# Nanobody variants against a lipoyl-binding domain from Actinomycetota

The exposed edge of a β-strand poses an awkward chemical problem. Its backbone is already well served by water, so a binder has to replace those hydrogen bonds while fitting around charged and greasy side chains that lie close together. Here the strand and its flanking loops belong to a lipoyl-binding domain-containing protein from Actinomycetota, and the binder is a 123-residue nanobody (VHH). Structures and outcomes alike are computed, so a prediction rather than an assay settles each comparison.

Target sequence: MAIDITVPDISGEPAEVYLSEWLVGVGDEVAEGASIAVIEADKAQVEIITPSAGRVVTLHAQPDDQIRVGQVIAVLESP

Starting nanobody: QVKLEESGGGSVQAGGSLRLSCAASGHIDNMERMGWFRQVPGKEREGVARISVRDGSTWYADSVRDRFTISQDNAKNTVYLQMNSLKLEDTAIYYCTLRRLQLDGGLARITVWGQGTQVTVSS

Folding the sequences together gives this model.
Amino acid sequence: MAIDITVPDISGEPAEVYLSEWLVGVGDEVAEGASIAVIEADKAQVEIITPSAGRVVTLHAQPDDQIRVGQVIAVLESP
Amino acid sequence: QVKLEESGGGSVQAGGSLRLSCAASGHIDNMERMGWFRQVPGKEREGVARISVRDGSTWYADSVRDRFTISQDNAKNTVYLQMNSLKLEDTAIYYCTLRRLQLDGGLARITVWGQGTQVTVSS
């Protein structure tokens, strides 16, 4: 079962949203509620959290990429 | 959306004390903790102290343990950093931080930083 990880809405209107780093790599198993990426939005640093356990299958962005709310940046597979 | 107002920085002689304050306002729903980081010019930012809003538990970097004390006033959404026995190496920009959990708009942990306040320790 594929789980799409999307960029969260950091409330308001951030000027630009960028991927700062991945906290996981392809093939990693992650638990429900784990932080998988760090993004930057203006003066906030945000950790994207997975809603469920899974294995990382794909990462669709690289550090320093500009990304936008709702963009799929990773795909997990449920166990 | 979160606003952090820092105060209390300044210059002090080694061995002296300062008390930093940081008041949080705005979108602070589901706040988990507040704390302080510092950055010495030419070095990476380092964590100094933090306090959990829920249970009051604290953490301190080894370099400041027993000299700095973090505390909170939940009624004012304010944290304080009492800095005693200050050393030259404590000279840095001190940043207030706030961490909250976002449930609406996508699940995330959001960390917000203040503008920083300068602390200068001289001999």
């Amino acid at each position: 079962m594929a789980i799409d990880i999307t960029v969260p809405d950091i409330s308001g209107e951030p000027a630009e949203v960028y991927l700062s780093e991945w906290l996981v790599g392809v093939g990693d198993e992650v638990a429900e509620g784990a932080s998988i990426a760090v993004i930057e939005a203006d003066k906030a640093q945000v950790e994207i959290i997975t809603p469920s356990a899974g294995r990382v299958v794909t990462l669709h962005a690289q550090p320093d990429d500009q990304i936008r709310v709702g963009q799929v940046i990773a795909v997990l597979e449920s166990p | 959306q979160v606003k952090l107002e820092e105060s209390g920085g300044g210059s002090v002689q080694a061995g002296g004390s300062l008390r930093l304050s940081c008041a949080a306002s705005g979108h602070i729903d589901n706040m988990e903790r507040m704390g302080w980081f510092r950055q010495v010019p030419g070095k990476e930012r380092e964590g100094v102290a933090r306090i959990s809003v829920r249970d009051g538990s604290t953490w301190y970097a080894d370099s400041v343990r027993d000299r700095f004390t973090i505390s909170q006033d939940n009624a004012k959404n304010t944290v304080y950093l009492q800095m005693n026995s200050l050393k030259l190496e404590d000279t840095a920009i001190y940043y207030c931080t706030l961490r909250r959990l976002q449930l609406d708009g996508g699940l995330a942990r959001i960390t917000v930083w203040g503008q920083g306040t300068q602390v200068t320790v001289s001999s």

Numbering runs sequentially along each chain and follows no antibody scheme. The site takes in the target's A44–I49 strand and loop residues P8–G12, K43 and P51.

In the starting model, the binder's CDR3 lies along that strand, with L107, R109 and T111 pairing backbone to backbone with target I49, E47 and Q45 respectively. Binder A108 rests on target P8, and I110 on I10 and V46. Binder R99 forms a salt bridge with target E47, Q102 and G105 hydrogen-bond to D9, and framework Q1 lies against S11.

Each variant is built on, and compared with, the best design so far, called the reference. All mutations are in the binder, and they lie in CDR3 unless stated otherwise.

## 1. G106→N + L107→I

Binder G106 only grazes target P8, while L107 pairs with the backbone of I49 and leans on its side chain. The predicted outcome, measured against the starting design, is a gain.

N106 hydrogen-bonds to and rests on target T6. I107 keeps the pairing and extends its packing to P51, and framework W113 engages target K43 and A44. The R99 salt bridge and the bonds to D9 disappear. A β-branched isoleucine may suit the strand and its nonpolar end, though either mutation could be responsible. Both carry forward into the new reference.

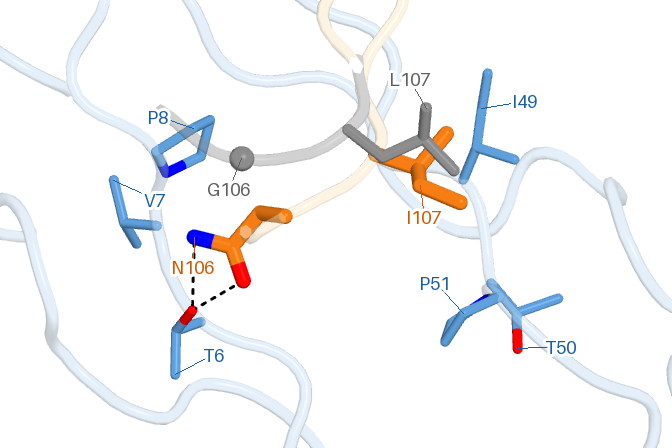
L107→I and G106→N near target T6, P8, I49 and P51, with old side chains gray, new ones orange and target residues blue. The close-ups each come from a single predicted structure, whose polar contacts are dashed; the text counts only contacts that most of the models share.

## 2. L101→Y + Q102→N

Binder L101 brushes target I49, and Q102 brushes P8 and D9. This variant is predicted to bind far more loosely than the reference.

No reliable complex emerges. A bulkier ring and a shorter amide might disturb the loop's shape, but such light original contacts do not explain the size of the loss.

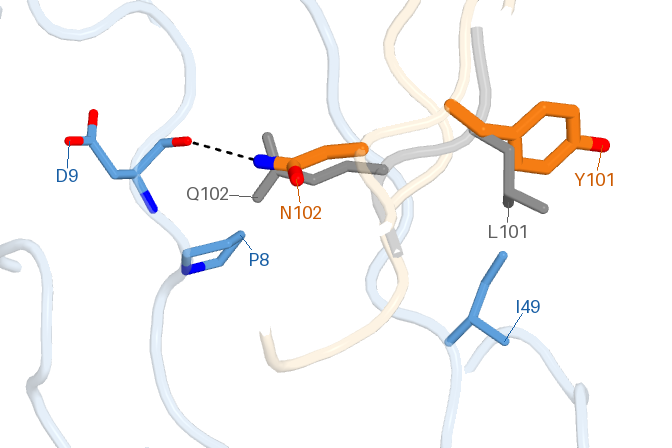
Q102→N and L101→Y beside target P8, D9 and I49.

## 3. N106→S + A108→V + R109→K + T111→A

Binder N106 bonds to target T6, and A108 sits lightly among P8, V46, E47 and I49. R109 pairs with E47, forms a salt bridge to it and lies over I49, while T111 pairs with Q45. Introduced into the reference, these mutations produce a large loss in predicted binding.

The backbone pairing survives, and V108 fits against target P8, V46 and I48. However, S106 lets go of T6 and K109 makes no salt bridge. The added packing apparently cannot make up for the other changes.

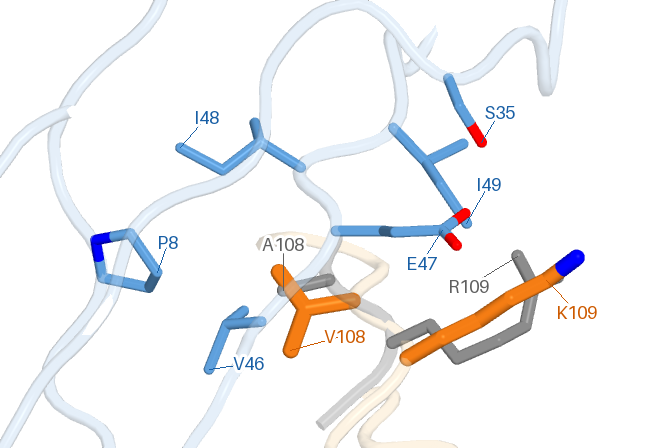
R109→K and A108→V among target P8, V46, E47, I48 and I49.

## 4. I28→T + R99→K + D104→E + N106→G

Of these binder residues, only N106 holds the target steadily, at T6. I28 lies in CDR1. Relative to the reference, the computed outcome is a large loss.

K99, E104 and G106 merely skim target E47, D9 and P8 respectively, and T28 makes no lasting contact. The bonds from Q102 and G105 to D9 return and A108 settles on P8, but W113 leaves K43 and A44. Releasing that end of the strand may contribute, although no single mutation can be blamed.

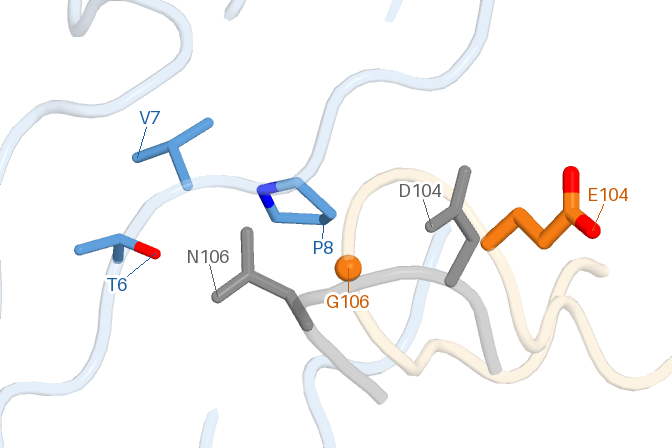
N106→G and D104→E with target T6, V7 and P8.

## 5. A108→L + R109→H

Binder A108 lightly touches target P8 and the strand, and R109 holds E47 and I49. Predicted binding is far weaker than that of the reference.

The variant has no dependable docking geometry. Histidine lacks arginine's reach and is mostly uncharged at neutral pH, which plausibly suits the acidic E47 less well. Leucine's share in the loss is unknown.

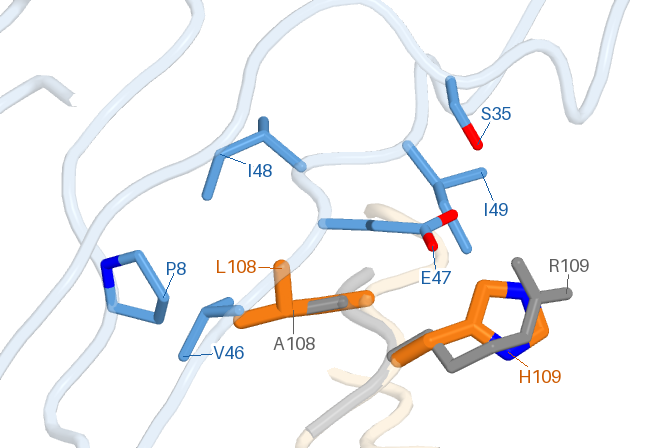
R109→H and A108→L laid onto the reference pose near target P8, V46, E47 and I49.

## 6. R109→K + I110→D

Binder R109 spans target E47 and I49, and I110 rests on V46. Placed in the reference, the pair causes a large drop in predicted binding.

The binder cannot be placed with confidence. Aspartate would put a charge against a nonpolar valine, a likely penalty, while lysine keeps arginine's charge but lacks its flat, hydrogen-bonding guanidinium group.

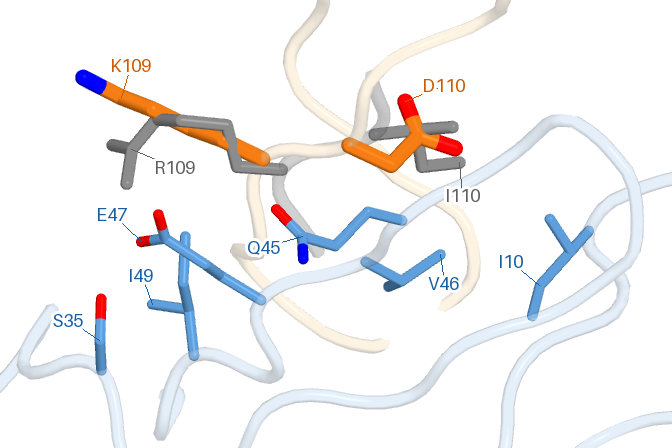
R109→K and I110→D overlaid on the reference pose beside target I10, V46, E47 and I49.

## 7. R109→N + I110→V

The same binder residues change, R109 over target E47 and I49, and I110 over V46. Against the reference, the modelled outcome is a large loss.

The arrangement of the complex is uncertain. Valine preserves isoleucine's branching and greasy character, whereas asparagine gives up both length and charge, so position 109 is the likelier cause.

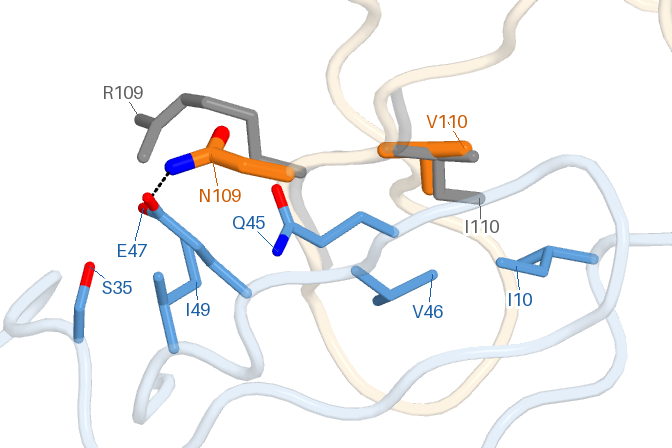
R109→N and I110→V next to target I10, V46, E47 and I49.

## 8. I110→L + T111→A

Binder I110 covers target V46, and T111 pairs with the backbone of Q45. The variant is expected to bind much more loosely than the reference.

No trustworthy binding mode appears. Both mutations remove β-branching, which generally favors an extended backbone, so this stretch may be less ready to pair as a strand.

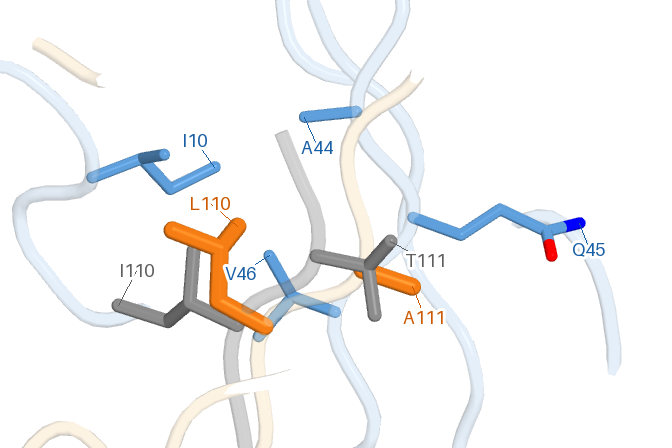
I110→L and T111→A alongside target I10, A44, Q45 and V46.

## 9. R54→G + Q102→R + N106→G + A108→S

Binder R54, in CDR2, has no stable target contact. Q102 brushes target P8 and D9, N106 bonds to T6, and A108 skims P8 and the strand. Together these mutations sharply reduce predicted binding.

The modelled complex is too uncertain to interpret. Serine would bring a hydroxyl into largely nonpolar surroundings, but that is only one possible cause among several.

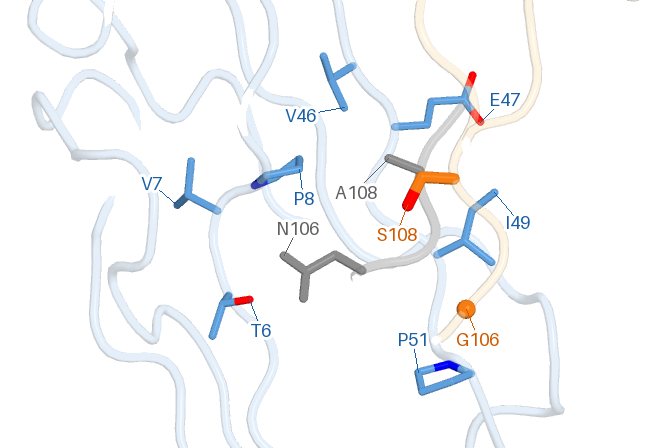
A108→S and N106→G superposed on the reference pose near target T6, P8, V46 and I49.

## 10. I107→V + R109→H

Binder I107 pairs with target I49 and covers both I49 and P51, while R109 bridges to E47 and lies over I49. Compared with the reference, the predicted result is a large loss.

Both positions keep their backbone bonds, but the shorter V107 no longer packs against P51. H109 lies on E47 and I49 without a salt bridge, and binder R99 supplies one instead. A bridge from elsewhere thus seems insufficient to offset these side-chain changes.

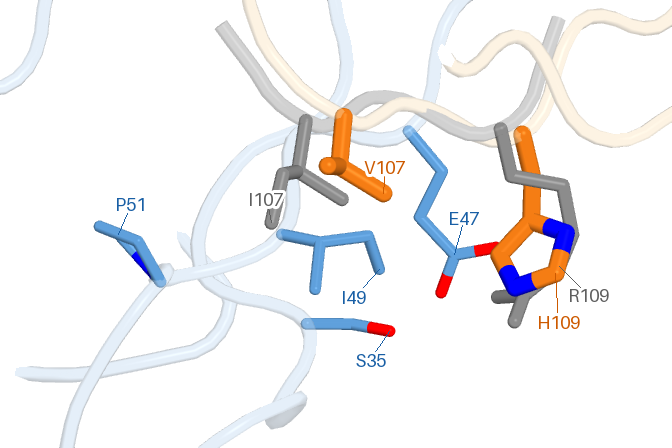
R109→H and I107→V against target E47, I49 and P51.

## 11. I28→T + D29→E + S52→R + N106→G

Binder I28 and D29 in CDR1 and S52 in CDR2 have no lasting hold on the target, while N106 bonds to T6. This variant is predicted to bind more loosely than the reference.

None of the new residues makes steady contact, though Q102 regains its bond to the backbone of target D9. Losing T6 may matter, but so may indirect effects of the other mutations.

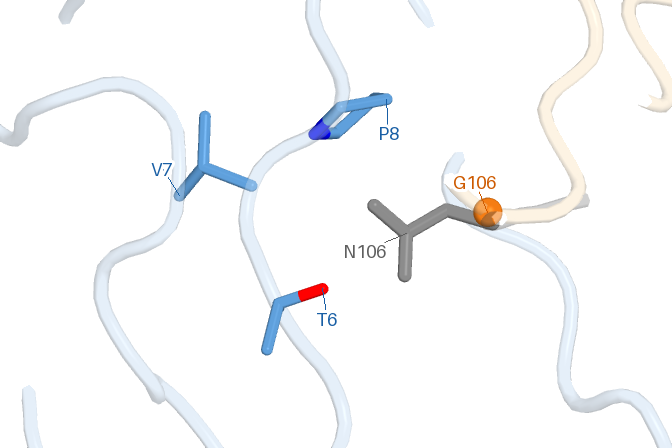
N106→G near target T6, V7 and P8.

## 12. R100→M + T111→D

Binder R100 makes no persistent contact, and T111 pairs with target Q45. Introduced into the reference, these mutations produce a gain in predicted binding.

D111 keeps the backbone pairing, M100 has no steady partner, and Q102 bonds to the backbone of target D9. The contacts offer little explanation, particularly as the binder becomes more negative against an acidic target. An effect on CDR3 shape is possible. Both mutations join the reference.

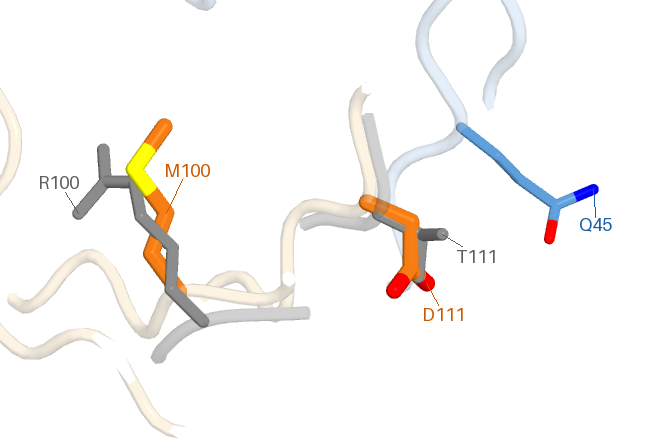
T111→D and R100→M with target Q45.

## 13. N106→G + I110→V

In the current reference, binder N106 bonds to target T6 and touches I5, while I110 covers I10 and V46. The predicted outcome is a wash, and the reference stays as it is.

G106 gives up its contacts and V110 retains only V46. The T6 bonds therefore look dispensable in this background. Tolerance of valine here also strengthens the suspicion that R109→N drives the loss in variant 7.

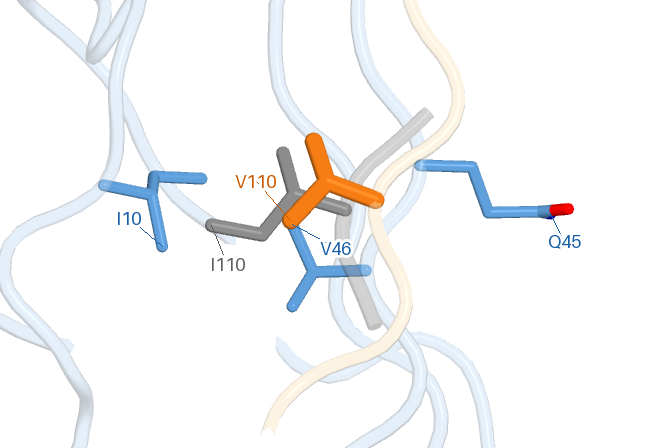
I110→V beside target I10, Q45 and V46.

## 14. S52→D + R54→G + L103→R + N106→G

Binder S52 and R54 in CDR2, like L103, have no steady partner on the target. N106 holds target I5 and T6. The variant is predicted to bind more tightly than the reference.

None of the replacements makes a lasting contact, and R109 loses its salt bridge to target E47, so direct contacts do not explain the gain. Loop shape or charge distribution may be involved. All four mutations carry forward, returning position 106 to its original glycine.

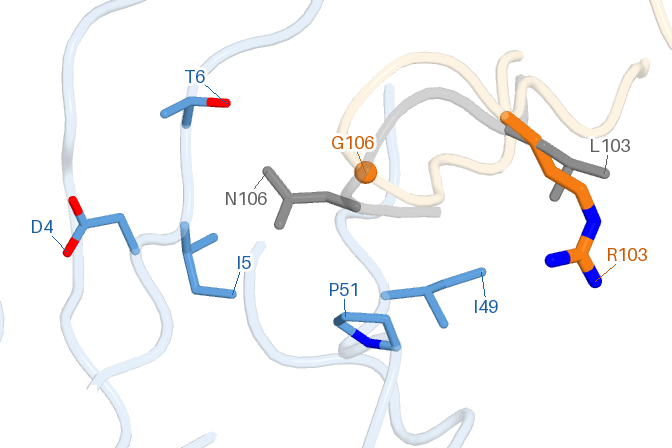
N106→G and L103→R near target D4, I5, T6, I49 and P51.

## 15. R109→I + I110→K

Binder R109 now pairs with target E47 and lies over I49, and I110 rests on V46. Made in the reference, these mutations bring a large loss in computed binding.

I109 keeps the pairing but packs against E47 instead of I49, and K110 lies on V46. The loop slips: G106 takes over the backbone bond to I49, I107 moves to P8 and V46, and Q102 releases D9. Swapping the charged and nonpolar positions probably mismatches the alternating side chains of the target strand.

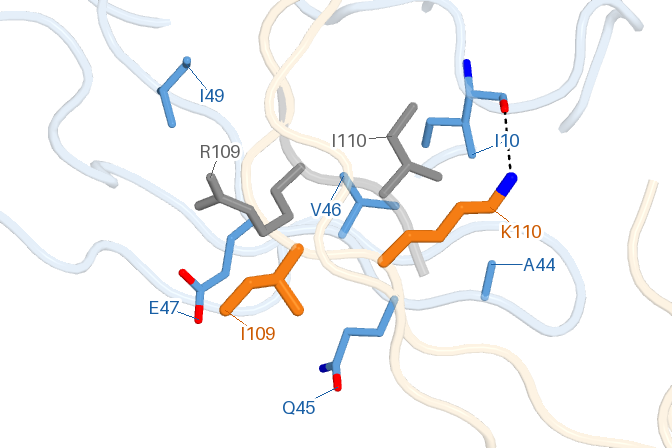
R109→I and I110→K along target Q45, V46, E47 and I49.

## 16. D52→S + D111→T

Both mutations restore starting residues. Binder D52 in CDR2 has no stable contact, and D111 pairs with target Q45. With the reference as the point of comparison, the predicted outcome is a loss.

T111 makes the same backbone bond and S52 has no partner, so the contacts give no reason. At least one aspartate seems to help, but this variant cannot tell which.

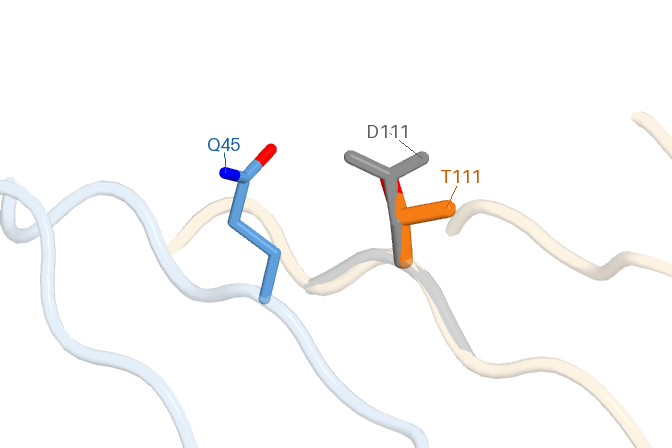
D111→T opposite target Q45.

## 17. R109→K + D111→I

Binder R109 pairs with target E47 and covers I49, while D111 pairs with Q45. The variant is expected to be a far looser binder than the reference.

No credible pose results. Lysine again fails to stand in for arginine in a combined change, although putting a greasy isoleucine opposite the polar Q45 may also be costly.

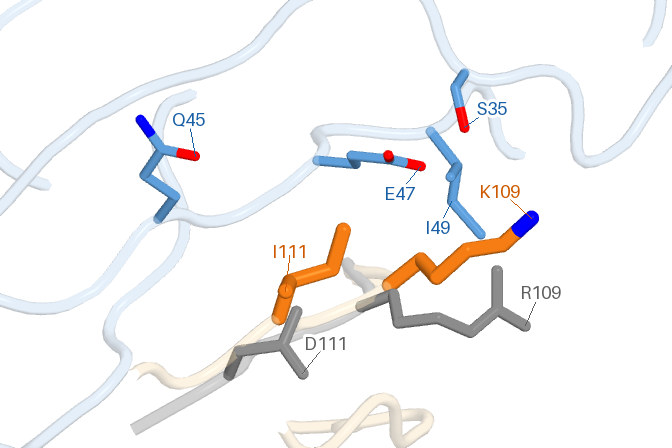
R109→K and D111→I with target Q45, E47 and I49.

## 18. A108→Y + I110→S

Binder A108 lightly touches target P8 and V46–I49, and I110 rests on V46. Added to the reference, the pair lowers predicted binding.

Y108 settles on P8 and V46, while S110 only grazes Q45 and V46. Binder V112 picks up target A44, and Q102 loses its bond to D9. There is apparently room for a ring at 108, and it may partly replace the nonpolar cover lost at 110.

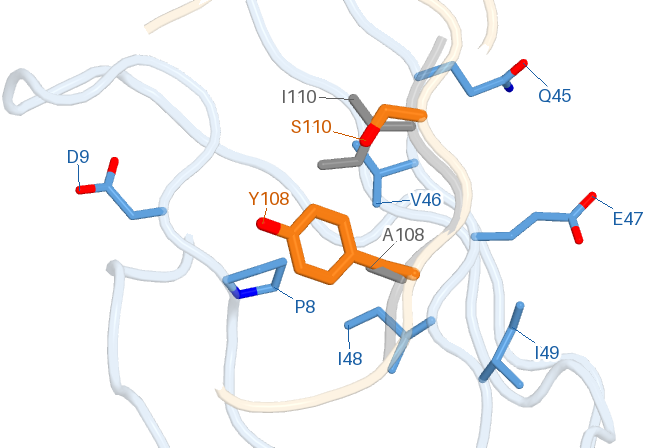
A108→Y and I110→S among target P8, D9, Q45 and V46.

## 19. R109→N + D111→Y

Binder R109 engages target E47 and I49, and D111 pairs with Q45. Set against the reference, the modelled outcome is a large loss.

Both backbone pairings persist. N109 still touches I49 and adds a hydrogen bond to E47, and Y111 also lies against E47. These extra contacts do not explain the loss, which may reflect the removal of the arginine, the aspartate or both.

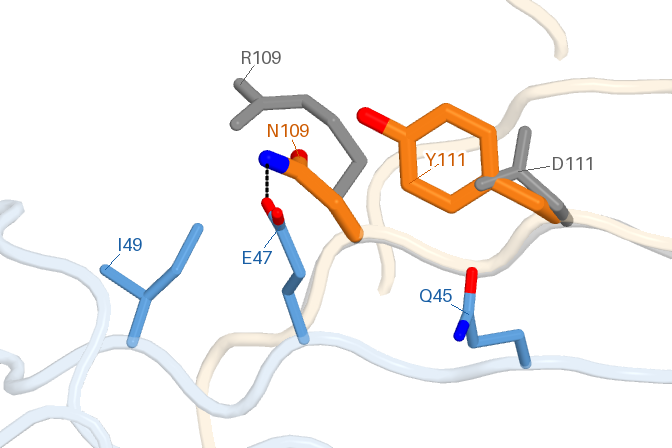
R109→N and D111→Y facing target Q45, E47 and I49.

## The best design

Variant 14 is the best design, with a confidently modelled interface and far better predicted binding than the start. Its net changes are S52→D + R54→G + R100→M + L103→R + L107→I + T111→D.

Final nanobody: QVKLEESGGGSVQAGGSLRLSCAASGHIDNMERMGWFRQVPGKEREGVARIDVGDGSTWYADSVRDRFTISQDNAKNTVYLQMNSLKLEDTAIYYCTLRMLQRDGGIARIDVWGQGTQVTVSS

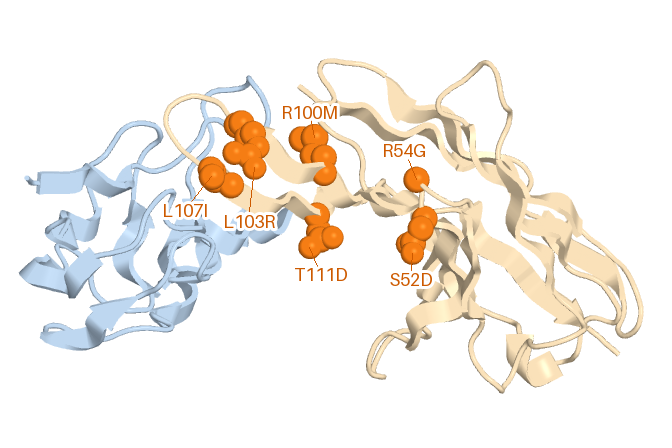
The whole final complex, with the target pale blue, the binder pale orange and the side chains that differ from the start shown as orange spheres.

## What this target wants from a binder

The predictions favor a binder that pairs along the target strand, with I107, R109, D111 and framework W113 bonding to the backbones of target I49, E47, Q45 and K43 respectively. Around this core, W113 also covers target K43–Q45, Q115 bonds to K43, Q102 to the backbone of D9, and Q1 to that of S11.

At binder position 107 they favor isoleucine, which reaches both I49 and P51. At 109 they favor arginine: every variant replacing it is predicted to be far worse, although each carries other mutations and the best design lacks its salt bridge. Position 110 appears to want a β-branched nonpolar side chain over target V46, either isoleucine or valine. Alanine suffices at 108, and no variant with a larger residue there improves the prediction. Aspartate is favored at 111, without its contribution being isolated, and position 106 needs no contact with T6.

The predictions argue against charged or polar residues at 110, against replacing R109 even with lysine, and against changes that shift the strand pairing. They also caution against judging a design by added contacts, since some variants gain contacts yet fare worse, while the step to the best design gives some up.